# Fitting a minibinder to a fungal CoA-binding domain

How does a binder grip a surface made largely of loops? At this site on a CoA-binding domain-containing protein from Mucoromycota, glycines and prolines lie among scattered hydrophobic and charged side chains. A partner has to cover the nonpolar patches while leaving exposed backbone groups with something to hydrogen-bond to, whether protein or water.

The target sequence: MKTRARTANLIKEFFSSSHYAVVGASNNPTKYGNKVLKWYISNNRPVTPINPNERLIEGLECVPNLSSLISNLNHADVSVSVITPPKITKTILEEAKKLGIKKVWLQPGAEDTECQDFANQAGIDLLSGGPCVLVDGPRL

The starting design, a 92-residue minibinder: GEEDFDEDLLFEYFFRAFKDGGYFESEDEEYYYLISKFFSYLFMGGEYGYDDEEFREFFRENKDFVRDVFKEAFPDDEEASELLDAVFDYLD

Predicted complex (target, then binder):
């Protein structure tokens, strides 16, 4: 388990980016991915919903994957919240590694031990293991 | 939908149990990841290709565990108990 001080530093670094993404964003207001996307919107963080099956979520244009997101961005200046089932999360982490995206926050429910092991080996600055943007994210 | 429970309220209870029940402070990482898998099936599933039968099988094998988690987190909360029972009924 990560220490409280290390977690606080990771959160600070996570919110140093100019651009944010929500992988697993949803139009369904009962789903976690919708609640997290709305948090970014409410806190005036520039955010892109990542969803392969939707064009718009909460009035924002979606892109289908992280590769599409960063085609015009500095990958070091992007922070990614992940709200997907663990099997999908693993593929998201593999994509992040390939793209050089290092600031990734797996929301509660999005990970398993395989995801954690992969991210550690990949050198991703991973927020995981309990911290949630809805609780631990800095507010306006 | 066809479910007979408030999904937003259920999300809040699961989230509180997850956050406040001490799972994040547990040395048993398997325990943490088991409850997180329940959470993801309930609140992330379907949109990214979860197999409904895989979820139902996982649920049947682990529902006593989730019930124990809720009892520890919400020992005197009738609403929490009723919500969880409704989920069990919907998924059986």
């Amino acid at each position: 388990m990560k220490t409280r001080a290390r977690t606080a530093n990771l959160i600070k670094e996570f919110f140093s980016s100019s651009h944010y993404a929500v992988v697993g964003a949803s139009n369904n207001p009962t789903k976690y991915g919708n609640k997290v996307l709305k948090w970014y919107i409410s806190n005036n963080r520039p955010v892109t919903p990542i969803n392969p099956n939707e064009r718009l979520i909460e009035g924002l244009e979606c892109v289908p994957n992280l590769s599409s997101l960063i085609s015009n961005l500095n990958h070091a200046d992007v922070s990614v919240s992940v709200i997907t089932p663990p099997k999908i999360t693993k593929t998201i982490l593999e994509e992040a590694k390939k793209l050089g995206i290092k600031k990734v926050w797996l929301q509660p429910g999005a990970e398993d031990t395989e995801c954690q092991d992969f991210a550690n080996q990949a050198g991703i600055d991973l927020l995981s293991g309990g911290p949630c943007v809805l609780v631990d994210g800095p507010r306006l | 939908g066809e479910e007979d429970f408030d999904e937003d309220l259920l999300f809040e209870y699961f989230f509180r149990a997850f956050k406040d029940g001490g799972y994040f402070e547990s040395e048993d990482e398997e325990y943490y990841y088991l409850i997180s898998k329940f959470f993801s099936y309930l609140f992330m599933g379907g949109e990214y290709g979860y197999d409904d039968e895989e979820f139902r099988e996982f649920f049947r094998e682990n529902k006593d565990f989730v019930r124990d988690v809720f009892k520890e987190a919400f020992p005197d909360d009738e609403e929490a108990s009723e919500l969880l029972d409704a989920v069990f009924d919907y998924l059986d």

Structures and binding outcomes alike are predictions drawn from a modeled interface, not measurements.

At the start, the binder's first helix places F11 and F15 against a patch that includes target Y32, C132, L134 and V135. Its second helix runs along target P108 to T113, and the loop that follows reaches target I83 to I88. Both chains have a tyrosine at position 32, so the two need keeping apart.

## Candidate 1: F39L

Binder F39, in the second helix, rests against target Y32, P108 and G109. Leucine keeps the position hydrophobic but gives up the ring.

The edit is predicted to weaken binding, and the starting design stays. The candidate cannot be placed on the target with confidence, so there are no new contacts to read. Plausibly, a flat ring covers this tyrosine and proline surface in a way that a smaller, branched side chain cannot.

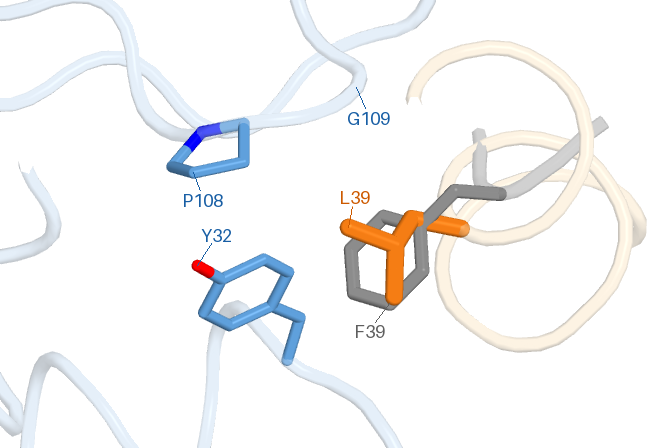
F39L beside target Y32, P108 and G109, with the old side chain gray, the new one orange and target residues blue. Only one of the repeated predictions is pictured each time, with dashes for its possible hydrogen bonds; the discussion ignores those that don't recur across predictions.

## Candidate 2: M44I

In the loop after the second helix, binder M44 touches target Y32, I83, T84, G109 and A110. Isoleucine is shorter and branches close to the backbone.

This candidate is a better predicted binder and becomes the best design so far. I44 keeps the methionine's partners and adds target P85, while binder E25 gains a salt bridge to target R4 elsewhere. The likely advantage is a stiffer hydrophobic side chain that fits between the target's loops and has less freedom to lose on binding.

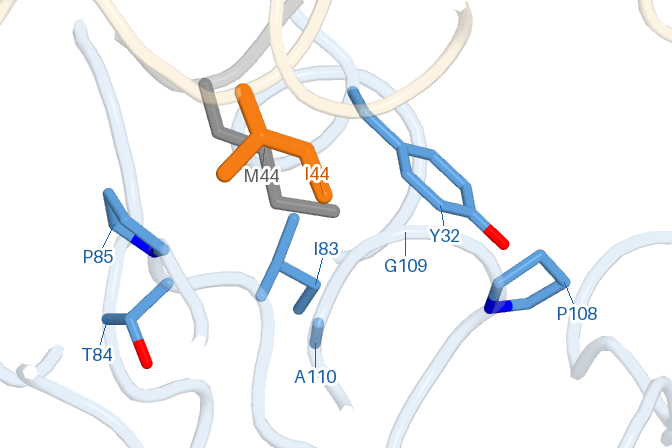
M44I among target Y32, I83, T84, P85, G109 and A110.

## Candidate 3: S40N

Binder S40, in the second helix, lies against target G109 and hydrogen-bonds to its backbone. Asparagine puts a larger amide in place of the hydroxyl.

The swap is predicted to diminish binding, so serine stays. N40 makes the same contacts with G109, but the bridge from binder E25 to target R4 is lost. The local contacts do not explain the result, though a residue lying so close to the target's backbone may have little room to grow.

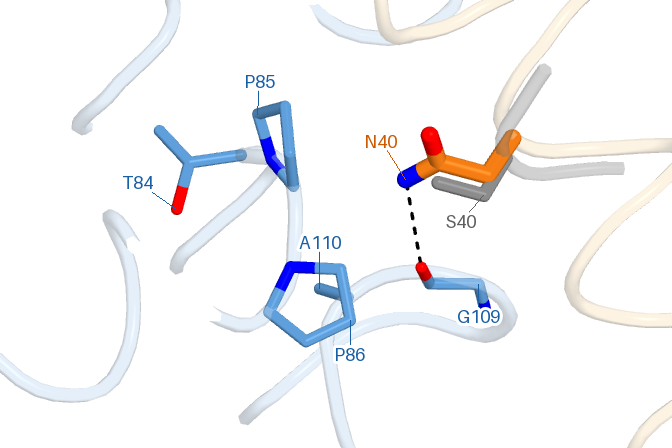
S40N near target T84, P85, P86, G109 and A110.

## Candidate 4: E7T and Y48N

Binder E7, in the first helix, touches and hydrogen-bonds to target T30. Binder Y48, in a loop, contacts only target P85 in the current model. Both are replaced with shorter polar residues.

Predicted binding is essentially unchanged, and neither edit is carried forward. T7 only grazes T30, and N48 has no lasting contact with the target. These contacts seem to contribute little in this background, although opposing effects of the two edits cannot be excluded.

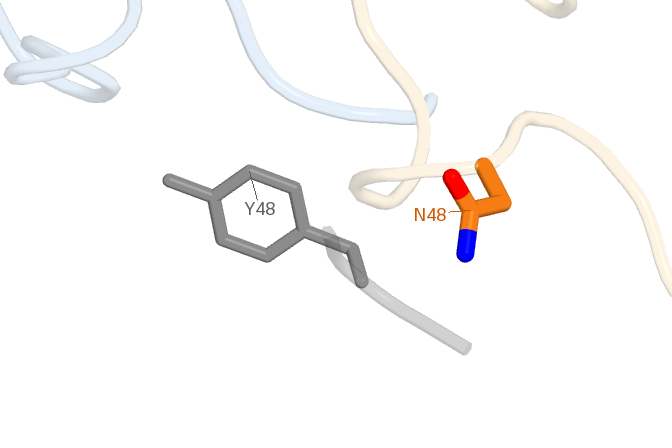
Y48N, with the old binder laid onto the new pose and no target residue close enough to draw.

## Candidate 5: Y32F and F39Y

This pair removes a hydroxyl from one ring of the second helix and adds one to another. Binder Y32 hydrogen-bonds to target E111 and the backbone of G130 while lying over G129 and G130. Binder F39 meets target Y32 and P108.

Together the edits are predicted to weaken binding severely, and both are dropped. No reliable pose emerges. Losing the hydroxyl at position 32 would remove its hydrogen bonds, and adding one at 39 could bury a polar group without a partner, but the two effects cannot be separated here.

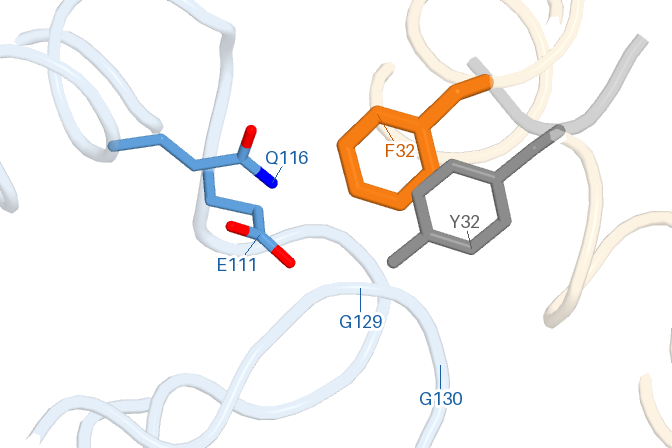
Binder Y32F with target E111, Q116, G129 and G130.

## Candidate 6: F11Y

From the first helix, binder F11 nestles among target Y32, K35 and L134. Tyrosine adds only a hydroxyl at the tip of the ring.

The result is a far poorer predicted binder, so F11 stays. Without a trustworthy pose the reason has to be inferred: the ring tip probably sits in a snug, mostly nonpolar space, where a hydroxyl would clash or shed its water without compensation.

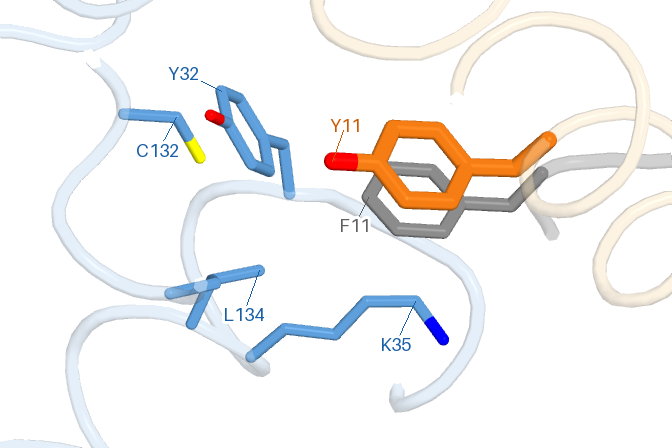
F11Y with target Y32, K35, C132 and L134.

## Candidate 7: E25L

Binder E25 lies in the loop between the first two helices, where it forms the salt bridge to target R4. Leucine removes the charge.

This edit is predicted to boost binding, and it joins M44I in the best design so far. L25 settles against target Q116 and G129, and its backbone hydrogen-bonds to that of G129. An exposed salt bridge is often worth little because water competes for both charges. Leucine probably offers more by seating the loop where the two main chains can pair.

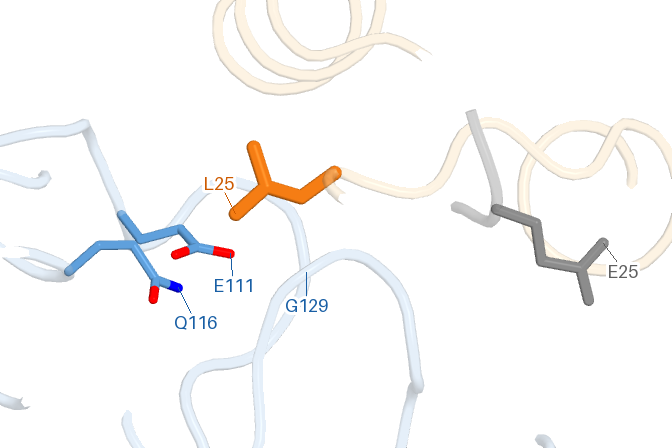
E25L near target E111, Q116 and G129, with the old binder laid onto the new pose.

## Candidate 8: F11Y and L42Y

Two tyrosines go in together. One replaces binder F11, still against target Y32, K35 and L134. The other replaces binder L42 in the second helix, whose backbone hydrogen-bonds to target K31.

The pair is predicted to diminish binding sharply and is not kept. The modeled pose is too uncertain to interpret. Since F11Y alone has a similar effect in the earlier background, it may be explanation enough; L42Y does not rescue it, and its own effect is unknown.

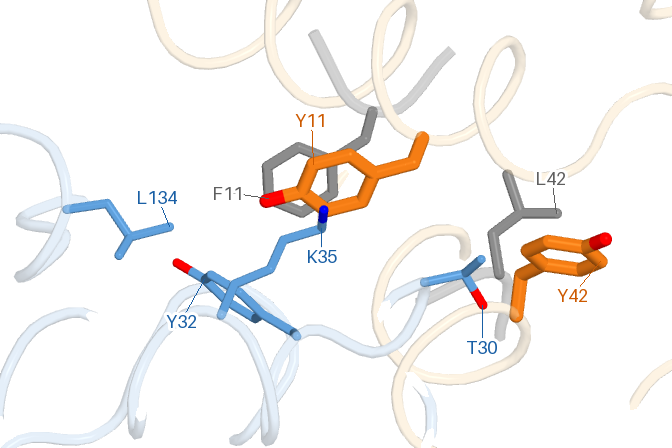
F11Y and L42Y with target T30, Y32, K35 and L134.

## Candidate 9: S40N

Asparagine now enters a design that carries L25. The binder serine it replaces still touches target G109 and bonds to its backbone.

Here the edit is predicted to weaken binding greatly, and S40 remains. N40 hydrogen-bonds to the backbones of both target T84 and G109, and binder Y33 gains a bond to target Q116. However, binder F15 leaves target L134, and binder L25 loses both its packing and its backbone bond with target G129. The larger residue may shift the binder, gaining local hydrogen bonds at the expense of the wider fit.

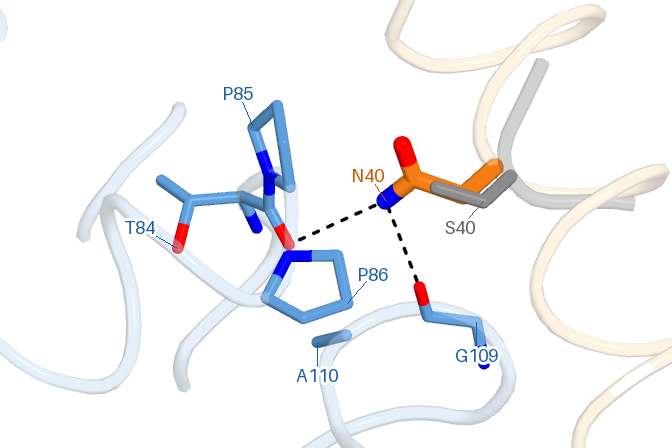
S40N with target T84, P85, P86, G109 and A110.

## Candidate 10: Y33H

Binder Y33, in the second helix, spreads across target E111, D112 and T113. Histidine offers a smaller, more polar ring.

The candidate is a poorer predicted binder, leaving the best design so far as it is. H33 reaches only D112, and the backbone bond between binder L25 and target G129 disappears. Tyrosine's breadth seems to matter for covering this stretch, and it may also help hold the binder's loop in register.

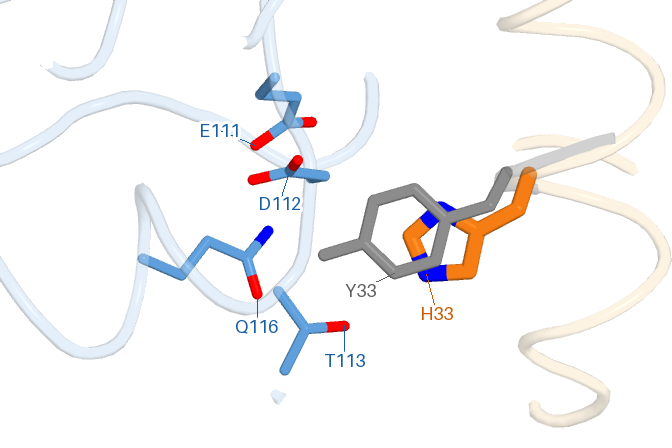
Y33H facing target E111, D112, T113 and Q116.

## Candidate 11: Y32S

Binder Y32 lies against target E111, G129 and G130, hydrogen-bonding to E111 and the G130 backbone. Serine retains a hydroxyl but has no ring to carry it outward.

This change is predicted to diminish binding and is set aside. S32 makes no persistent contact with the target. Binder Y33 also slips off target E111 and D112, and binder F11 off target L134. The ring probably supplies both reach for the hydroxyl and packing that steadies other parts of the interface.

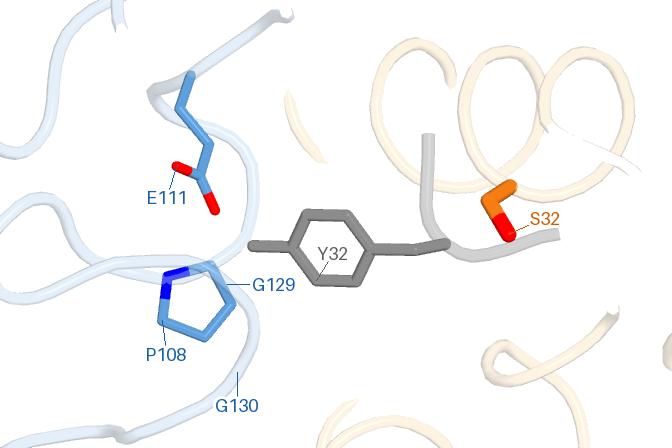
Binder Y32S with target P108, E111, G129 and G130.

## Candidate 12: F15L and G22H

Binder F15, in the first helix, touches target C132, L134 and V135, while binder G22, in the following loop, has no regular partner on the target. The first becomes a smaller hydrophobic residue, and the second gains a side chain.

The combination is predicted to strengthen binding, and both edits are carried forward. L15 retains only L134, binder F18 now meets target C132, and H22 still has no regular partner. Leucine may make room for F18, or histidine may restrict a flexible loop. Neither edit is tested alone, so neither can claim the gain.

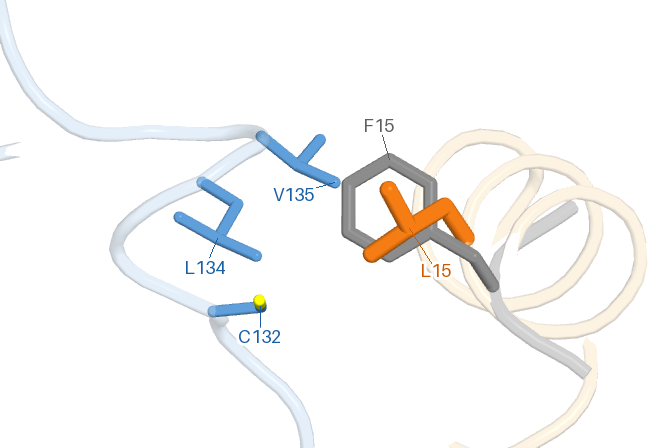
F15L beside target C132, L134 and V135.

## Candidate 13: S40N

With L15 and H22 in place, asparagine replaces binder S40, which continues to sit on target G109 and bond to its backbone.

A poorer predicted binder results, and serine is retained. N40 preserves the G109 contacts, and binder Y33 picks up a hydrogen bond to target Q116. Meanwhile binder F24 loses target P131, and binder L25 loses target Q116 and its backbone bond to G129. The cost appears to fall on the loop between the first two helices, consistent with a small change in how the binder sits.

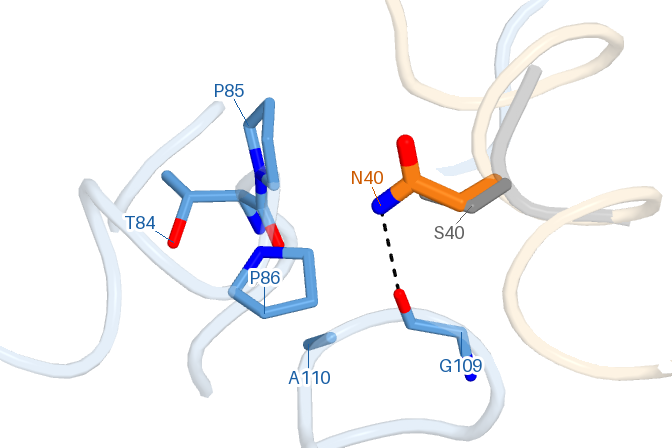
S40N alongside target T84, P85, P86, G109 and A110.

## Candidate 14: F59I

Binder F59 belongs to the third helix and makes no sustained contact with the target. Isoleucine trades its ring for a smaller aliphatic group.

The edit is predicted to boost binding and enters the best design so far. I59 does not engage the target either, so the contacts offer no explanation. An effect on the packing of the binder's own helices is possible, but that is conjecture.

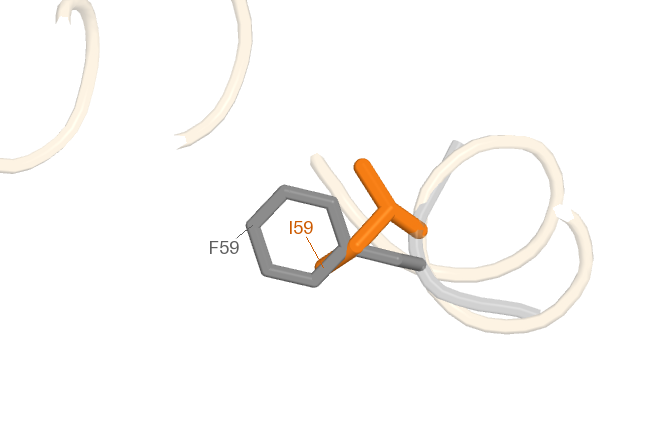
F59I, with no target residue near enough to be drawn.

## Candidate 15: S40N

In the design carrying I59, binder S40 has the same packing and backbone hydrogen bond at target G109, and asparagine takes its place.

The substitution is predicted to weaken binding and is not adopted. N40 reproduces the serine's contacts, with no evident change elsewhere, so the contacts do not account for the loss. Its consistent direction across backgrounds nevertheless suggests that the smaller residue makes this hydrogen bond with less strain.

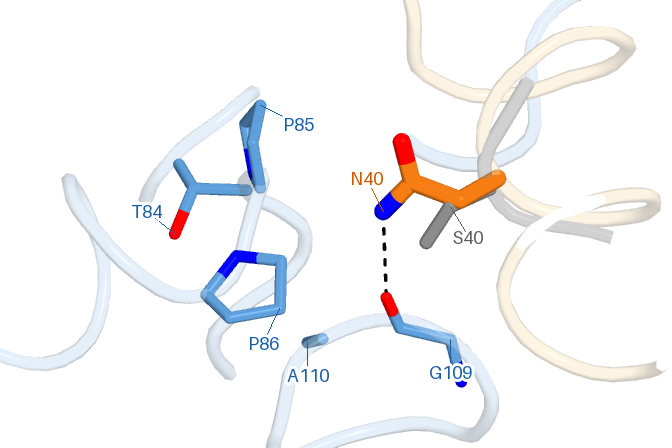
S40N and target T84, P85, P86, G109 and A110.

## Candidate 16: Y48L

In the current model, the binder's loop residue Y48 touches target G24, T84, P85 and I88. Leucine is hydrophobic too, but shorter.

This edit is predicted to diminish binding, so tyrosine stays. L48 holds T84 and P85 but misses G24 and I88. Elsewhere, binder E7 leaves target T30, binder F24 leaves target P131, and the salt bridge from binder D8 to target K35 breaks. Lost reach is a plausible cause, with a caveat: Y48N is tolerated alongside E7T in an earlier design, where tyrosine touches only P85. The ring's value may depend on how fully it is seated.

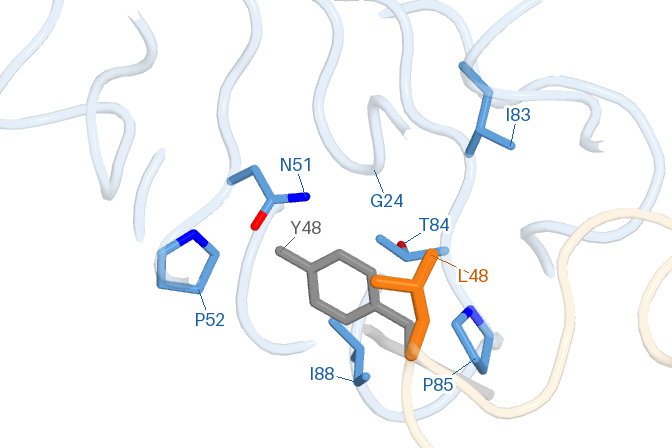
Y48L among target G24, N51, I83, T84, P85 and I88.

## Candidate 17: F39H

Binder F39 rests on target Y32 and P108. Histidine keeps a flat ring at this position while making it smaller and polar.

The candidate is a much poorer predicted binder and is discarded. H39 still contacts target Y32 and now hydrogen-bonds to the P108 backbone, but it no longer packs against that proline. The new bond probably fails to repay the cost of burying a polar ring. Taken with F39L, this suggests that the site favors both aromatic shape and nonpolar character.

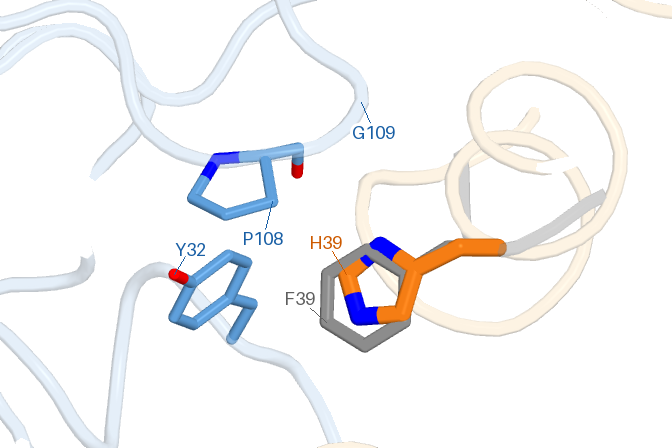
F39H beside target Y32, P108 and G109.

## Candidate 18: E47D

Binder E47, in the loop after the second helix, sits near target E54, another negative charge. Aspartate keeps the charge on a shorter side chain.

The edit leaves predicted binding about where it is and is not carried forward. D47 is no longer close to E54 and hydrogen-bonds to target S26, while binder E7 loses contact with target T30. These changes may offset one another, or each may simply matter little.

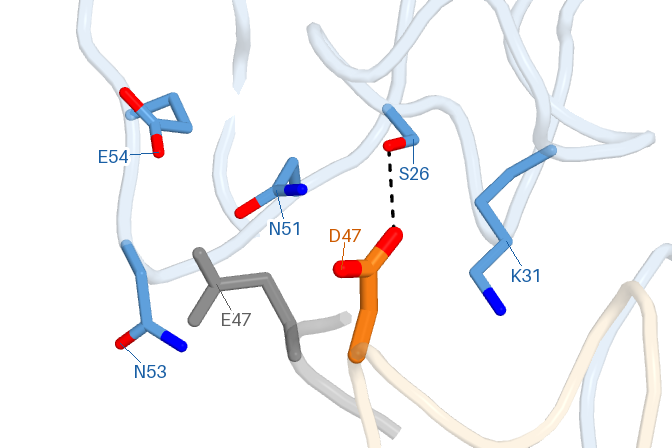
E47D near target S26, K31, N51, N53 and E54.

## The design with F15L, G22H, E25L, M44I and F59I

The best design overall is candidate 14, a far better predicted binder than the start, with a confidently modeled interface.

Its sequence: GEEDFDEDLLFEYFLRAFKDGHYFLSEDEEYYYLISKFFSYLFIGGEYGYDDEEFREFIRENKDFVRDVFKEAFPDDEEASELLDAVFDYLD

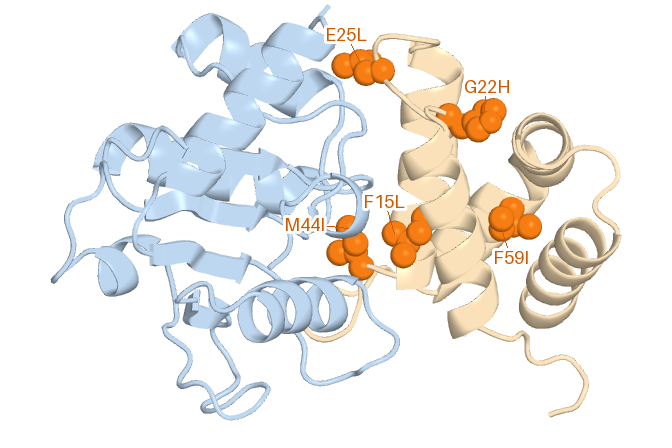
The whole final complex, with the target pale blue, the binder pale orange and the side chains that differ from the start as orange spheres.

## What this target wants from a binder

The predictions favor a nonpolar center around target Y32. Phenylalanine suits binder position 11, against target K35 and L134, and position 39, against target P108. A branched isoleucine at 44 fits between target I83 to P85 and G109. Beside these, position 40 is best kept small, with serine bonding to the target's G109 backbone.

Around that center, the models favor tyrosines with enough reach to cover the target's surface: binder Y32 at target E111 and G129, binder Y33 across target E111 to T113 and, less certainly, binder Y48 around target P85. At binder position 25, a leucine lying against target Q116 and G129 is preferred to a salt-bridging glutamate. Binder L15 and H22 are supported only as a pair, and the predicted benefit of I59 has no direct contact behind it.

The predictions argue against adding polarity at binder positions 11 and 39, shrinking the rings at 32, 33 and 39, and putting asparagine at 40. They are more forgiving of the edits tried at 7 and 47. An extra hydrogen bond is a poor guide on this surface, since several candidates gain one and still lose predicted binding, each of them having given up packing along the way.